Nanobody changes against a DUF1797 family protein

The surface this nanobody covers on its target, a DUF1797 family protein from Lactobacillales, spans helices, strands and loops, mixing acidic side chains with hydrophobic ones. All complexes here are computer models, and every binding outcome is predicted from them, not measured.

Target sequence: MVDSKLKEIINRLAKTTEAEETNRTRRFARDGEDVCAVTYDPTTGSFTFEDLKRNESYEFDNIDLAAIEVFDIL

Starting binder: QVQLVESGGGSVQAGGSLRLSCAASGYTGSILGMAWFRQAPGKGDERVAVIAGLSGWTNYADSVKGRFTISQDNAKNTVYLQMNSLKPEDTALYYCASRSIFRRGPGYDNWGQGTQVTVSS

Computed backbone of the complex, before any changes:
Amino acid sequence: MVDSKLKEIINRLAKTTEAEETNRTRRFARDGEDVCAVTYDPTTGSFTFEDLKRNESYEFDNIDLAAIEVFDIL
Amino acid sequence: QVQLVESGGGSVQAGGSLRLSCAASGYTGSILGMAWFRQAPGKGDERVAVIAGLSGWTNYADSVKGRFTISQDNAKNTVYLQMNSLKPEDTALYYCASRSIFRRGPGYDNWGQGTQVTVSS
Repeated sequence: MVDSKLKEIINRLAKTTEAEETNRTRRFARDGEDVCAVTYDPTTGSFTFEDLKRNESYEFDNIDLAAIEVFDIL
Repeated sequence: QVQLVESGGGSVQAGGSLRLSCAASGYTGSILGMAWFRQAPGKGDERVAVIAGLSGWTNYADSVKGRFTISQDNAKNTVYLQMNSLKPEDTALYYCASRSIFRRGPGYDNWGQGTQVTVSS
């Protein structure tokens, strides 16, 4: 069973992969402050997860993995 | 540990079709994603298709879009690559890889040995 919060994150990231999408970054906030952002690059098929508090980033070629990183930080 | 075994490779004329299978065994419940890679003679590895285990999201290399389809059968722990409209350029060793839910960062945990696909003109 997939957590409803995780499912929402996946759905938001899936929008960034659509062919007509022009804004391919989604920001996620905790307590009113952005804590992370995910950007999809259609040329590589990869999601870049940015931890905005630690200034760290990770790349994933799988939407589920990027969504899990967002879920864990929120 | 997860083991991956590919099958379905062979020789085919240009324009033909092949269906590859990647059967997973072992601790398959830990798998979150699967991908197909290929290595042609004298070239580096190319990731040709990815399928995400939870969402079912798929993605393809530009070189195979519209011709190749990745799919999964969770009941059999098997992922497939349907390859249509094959070209001589598709000649390569095709192999699958799996990604564990426990892995942090990029990359794949387990790799198959591969199955040869040869497309003659």

Numbering runs sequentially along each chain, without an antibody scheme. Initially, the binder's CDR2 gathers around target Asp64, with Trp57 lying against target Thr17, Tyr40, Phe47, Asn62 and Ile63. Each variant is made from, and compared with, the working design, meaning the best so far.

1. How is binding affected by tyrosine in place of the binder's Ala52 (CDR2), together with valine in place of Tyr108 (CDR3)? Prediction: very negatively. Ala52 rests against target Asp64, and Tyr108 touches and hydrogen-bonds to target Asp61. The variant has no reliable placement on the target. Tyrosine may crowd Asp64, and valine cannot supply a side-chain hydrogen bond, but the two effects cannot be separated.

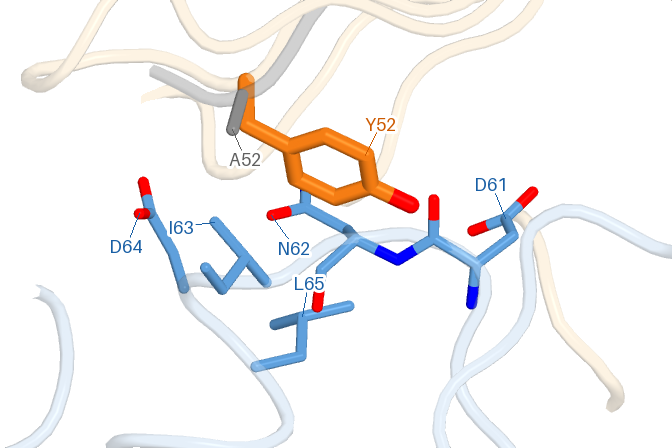
Tyrosine in place of Ala52, overlaid on the earlier pose near target Asp61 to Leu65, with the old side chain gray, the new one orange and target residues blue. Dashes in these pictures mark polar contacts in a single prediction; some don't hold up in repeat predictions, and the text doesn't count them.

2. Does leucine in place of the binder's Gly33 (CDR1) leave binding intact? Prediction: no, it impairs binding severely. Gly33 only grazes target Asn62, and with leucine the model finds no dependable fit. This position may lack room for a side chain, or need glycine's backbone freedom.

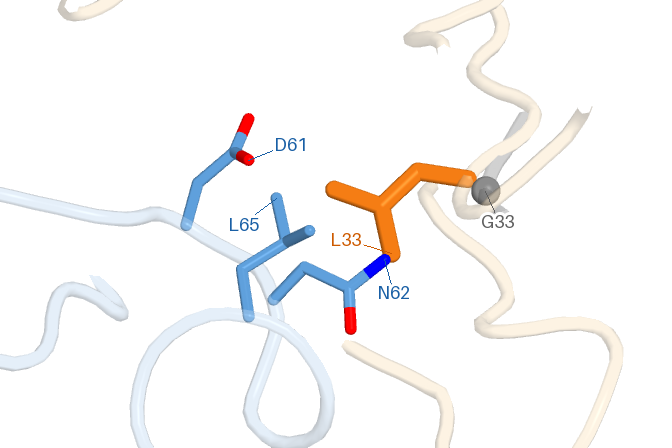
Leucine in place of Gly33, overlaid on the earlier pose near target Asp61, Asn62 and Leu65.

3. Is the variant with threonine in place of the binder's Ala52 an improvement over the working design? Prediction: no, it is a large step backward. Alanine's methyl group sits against target Asp64, whereas the threonine variant cannot be placed with confidence. Even a modest, branched enlargement seems too much here.

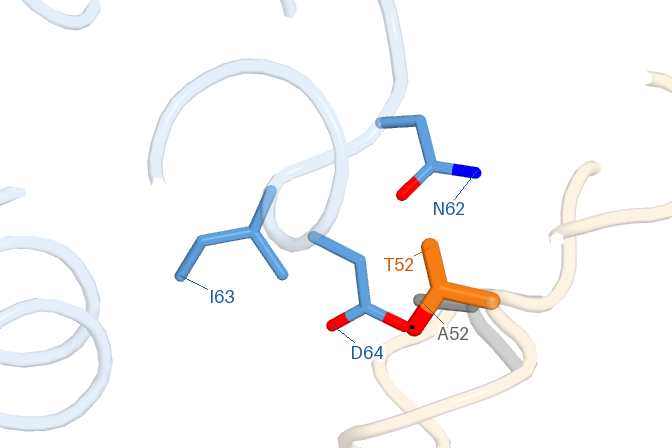
Threonine in place of Ala52, with target Asn62, Ile63 and Asp64.

4. What happens to binding with proline in place of the binder's Ala52 and glutamate in place of Tyr108? Prediction: it suffers greatly. No trustworthy complex replaces the contacts with target Asp64 and Asp61. Proline could distort CDR2, and glutamate could repel the negatively charged Asp61. Either might be responsible.

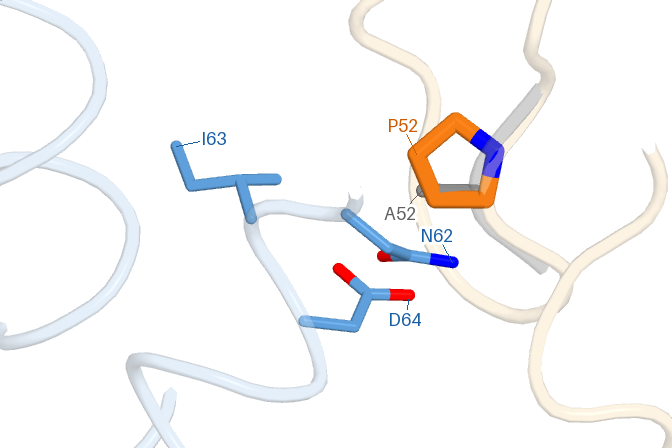
Proline in place of Ala52, overlaid on the earlier pose near target Asn62, Ile63 and Asp64.

5. Does binding hold up with tyrosine in place of the binder's Asn59 (CDR2)? Prediction: yes, and it improves. Asparagine only brushes target Tyr40 and Gly45, while tyrosine settles against Thr44 and Gly45. A flat ring probably suits this spot because glycine leaves its backbone open to close contact. The working design now carries Tyr59.

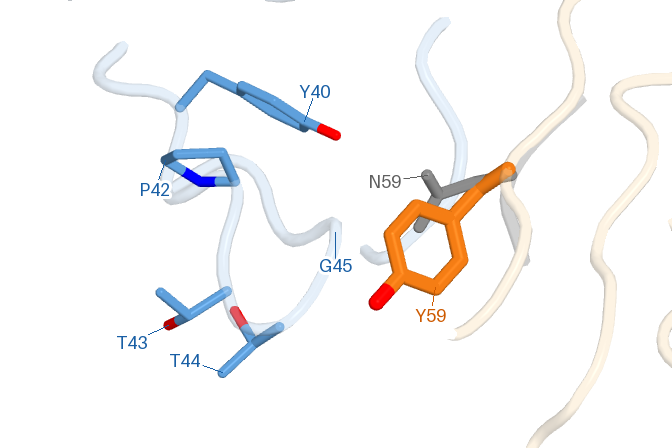
Tyrosine in place of Asn59, with target Tyr40 and Pro42 to Gly45.

6. Does leucine in place of the binder's Pro106 (CDR3) improve on the working design? Prediction: no, it is a major setback. Proline makes only glancing contact with target Glu59, yet the leucine variant has no clear binding position. So light a contact hardly explains the loss; proline's ring may instead hold CDR3 in shape.

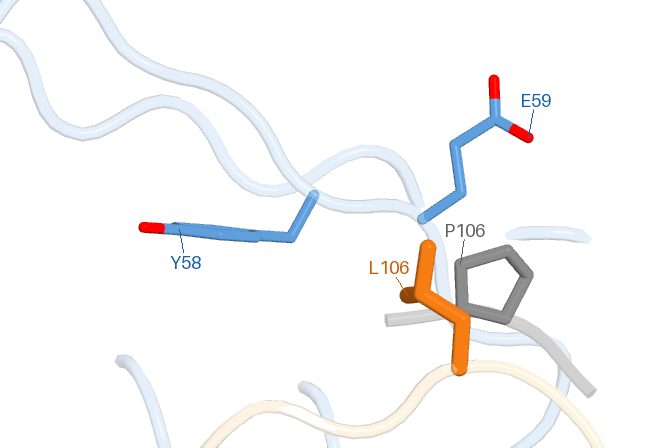
Leucine in place of Pro106, overlaid on the earlier pose near target Tyr58 and Glu59.

7. How is binding affected by glycine in place of the binder's Ala52, plus asparagine in place of Tyr59? Prediction: very negatively. The variant loses the methyl group facing target Asp64 and the ring facing Thr44 and Gly45, and its placement is uncertain. The starting binder has a modelled fit with Asn59, which casts suspicion on glycine, though that change is not tested alone.

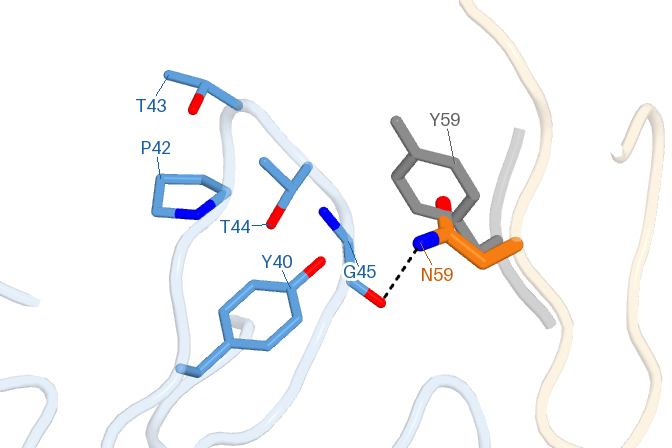
Asparagine in place of Tyr59, with target Tyr40 and Pro42 to Gly45.

8. Is binding preserved with glycine in place of the binder's Leu54 (CDR2) and serine in place of Tyr59? Prediction: no, it is badly impaired. Leu54 leans on target Asp64 and hydrogen-bonds to it through the backbone, while Tyr59 covers Thr44 and Gly45. No convincing complex emerges with the smaller residues. Lost packing at either site could contribute, as could a looser CDR2.

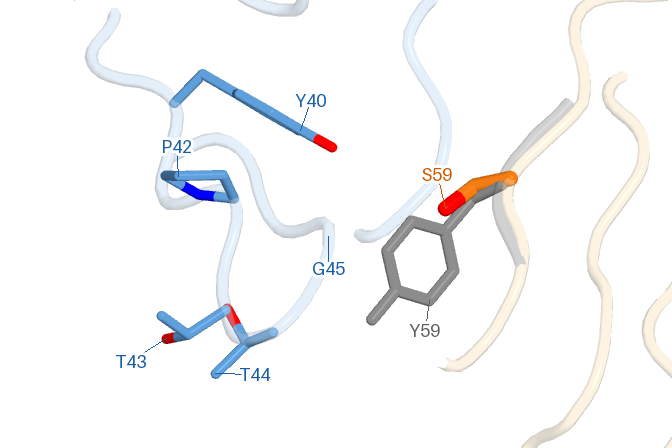
Serine in place of Tyr59, overlaid on the earlier pose near target Tyr40 and Pro42 to Gly45.

9. Is the variant with leucine in place of the binder's Ile51 and asparagine in place of Gly53, both in CDR2, an improvement? Prediction: yes, it is. Position 51 still only skims target Asn62, and position 53 keeps its backbone hydrogen bond to Asp64. These contacts do not explain the gain, and this comparison cannot assign it to either change. Leu51 and Asn53 both join the working design.

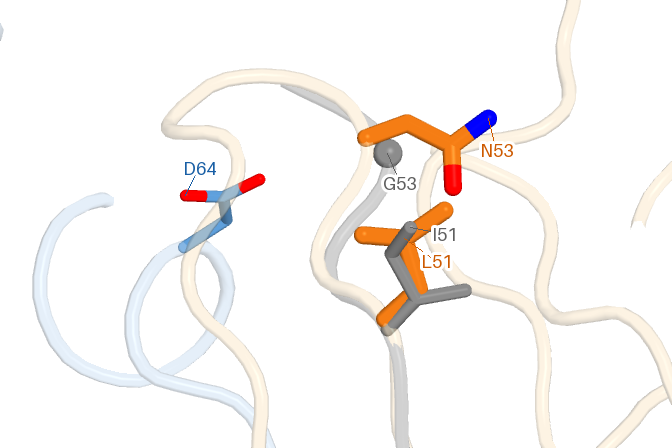
Leucine in place of Ile51 and asparagine in place of Gly53, with target Asp64.

10. How does binding respond to isoleucine in place of the binder's Leu51? Prediction: negatively. Both side chains have only marginal contact with target Asn62. Because Asn53 stays, this reversal shows that leucine itself is favored in this setting. Its different branching may support CDR2 better from within the binder. Leu51 remains.

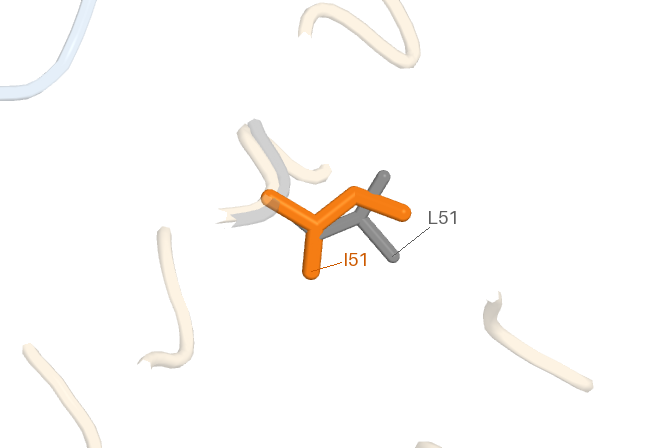
Isoleucine in place of Leu51, with no target residue near enough to be drawn.

11. Does alanine in place of the binder's Gly33 leave binding intact? Prediction: no, it impairs binding severely. Alanine presses against target Asn62, which glycine merely grazes, so closer contact is not necessarily helpful. As with leucine, the side chain may crowd the interface or restrict the CDR1 backbone.

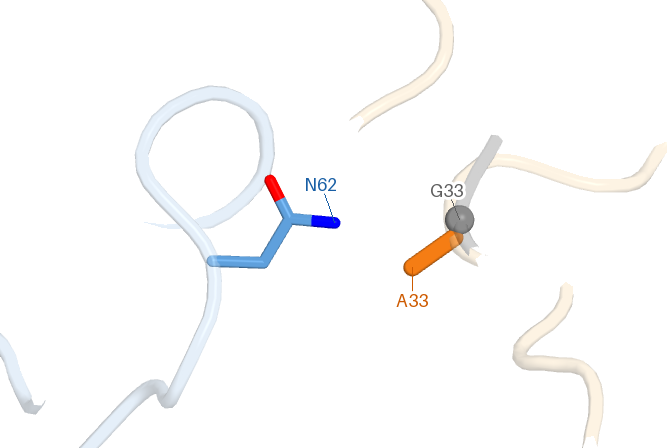
Alanine in place of Gly33, with target Asn62.

12. Does arginine in place of the binder's Tyr108 improve on the working design? Prediction: no, it is far behind. Arginine might seem a natural partner for target Asp61, but the model yields no reliable complex. Tyrosine's rigid ring and well-placed hydrogen bond probably matter more than charge. Binder Arg47 also already forms a salt bridge with Asp61.

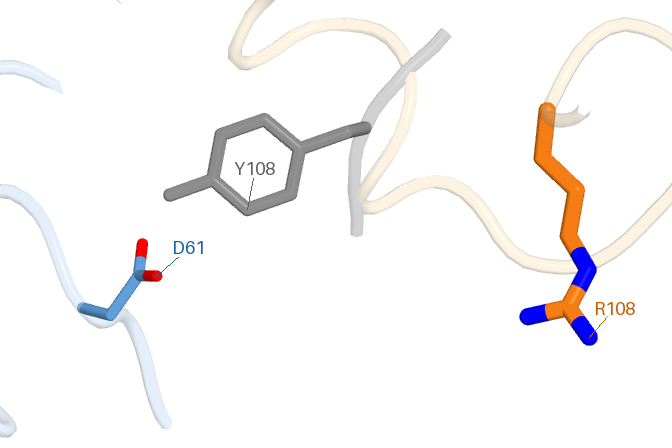
Arginine in place of Tyr108, overlaid on the earlier pose near target Asp61.

13. How is binding affected by alanine in place of the binder's Gly33, along with lysine in place of Gly107 (CDR3)? Prediction: very negatively. Gly33 lies lightly against target Asn62, Gly107 has no lasting target contact, and the variant's position is unresolved. Alanine alone already brings a large predicted loss, so lysine's own effect is unclear.

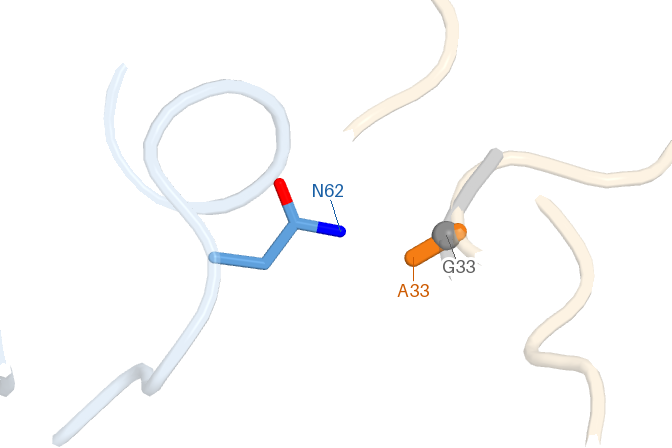
Alanine in place of Gly33, shown beside target Asn62.

14. Does binding hold up with valine in place of the binder's Pro106? Prediction: no, it deteriorates sharply. Proline's faint contact with target Glu59 gives way to an uncertain fit. Valine is close to proline in size yet fares poorly, like leucine, which points toward a need for proline's backbone constraint.

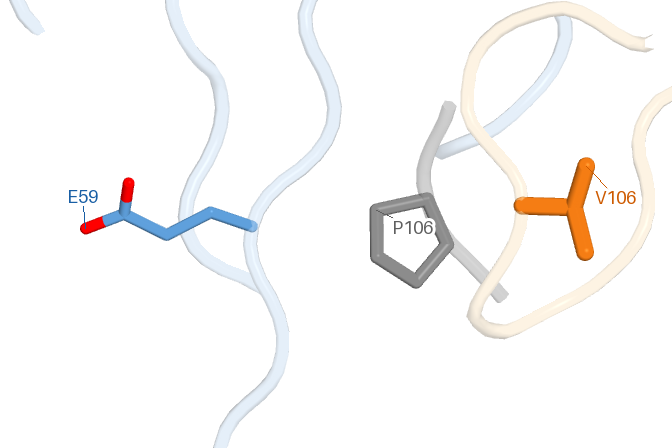
Valine in place of Pro106, overlaid on the earlier pose near target Glu59.

15. Is the variant with lysine in place of the binder's Arg104 (CDR3) an improvement? Prediction: no, it is on par. Both residues form a salt bridge with target Glu69, suggesting that a positive charge on a long side chain is sufficient. The working design keeps arginine.

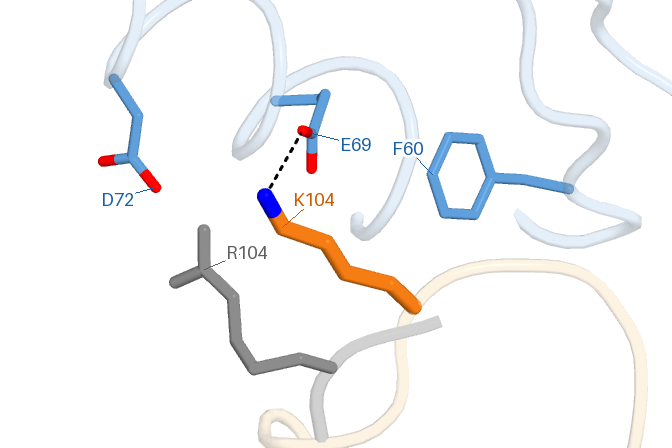
Lysine in place of Arg104, with target Phe60, Glu69 and Asp72.

16. What does alanine in place of the binder's Leu54 do to binding? Prediction: it weakens it greatly. In the working design, leucine nestles against target Val2 and Asp64, and its backbone hydrogen-bonds to Asp64. The alanine variant has no dependable placement. Alanine could make the same backbone bond, so leucine's hydrophobic reach is the likelier requirement.

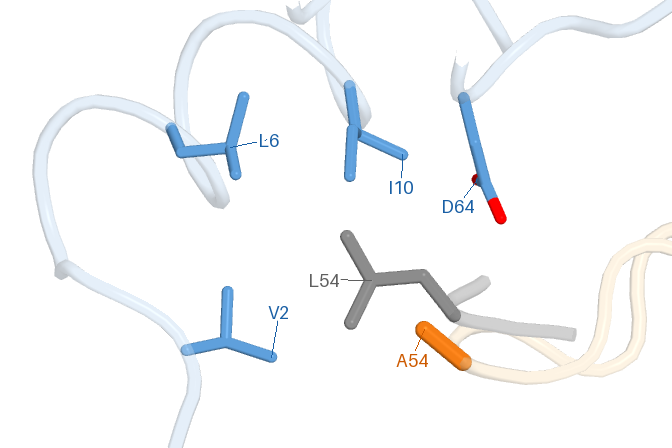
Alanine in place of Leu54, overlaid on the earlier pose near target Val2, Leu6, Ile10 and Asp64.

The best design overall is variant 9, which carries Leu51, Asn53 and Tyr59. It is predicted to bind far better than the starting binder, although its modelled interface is only moderately certain.

Final binder: QVQLVESGGGSVQAGGSLRLSCAASGYTGSILGMAWFRQAPGKGDERVAVLANLSGWTYYADSVKGRFTISQDNAKNTVYLQMNSLKPEDTALYYCASRSIFRRGPGYDNWGQGTQVTVSS

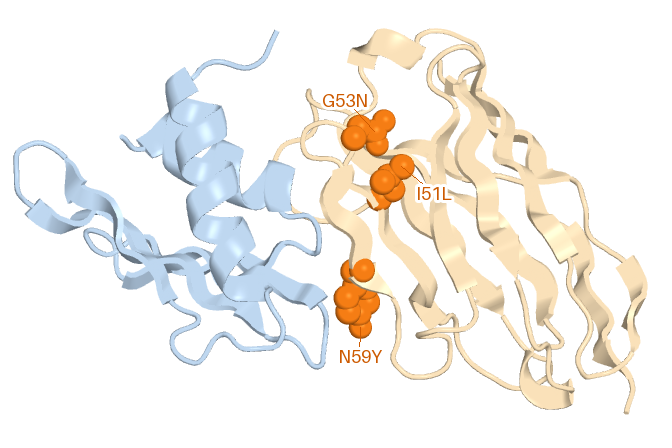
The final complex, with the target pale blue, the binder pale orange and side chains that differ from the start as orange spheres.

Against this target, the predictions favor a CDR2 fitted closely around Asp64. Binder Asn53, Leu54 and Ser55 offer it backbone hydrogen bonds, and Ser55 adds one from its side chain. That fit appears to need small alanine at 52 and hydrophobic leucine at 54, with leucine preferred to isoleucine at 51. Nearby, tyrosine at 59 covers target Thr44 and Gly45.

The target's other acidic residues are best met by binder Tyr108 at Asp61 and by arginine or lysine at 104 facing Glu69. Several further contacts are modelled but never varied: binder Trp57 against the patch around target Tyr40 and Phe47, framework Arg47 with target Asp61 and Thr44, and binder Leu32 and Arg99 against target Leu65.

The predictions argue against adding a side chain at binder Gly33, enlarging Ala52, shortening Leu54, replacing Pro106, or trading Tyr108's ring for a charge. Gly33 and Pro106 scarcely meet the target, yet both appear important to the modelled fit.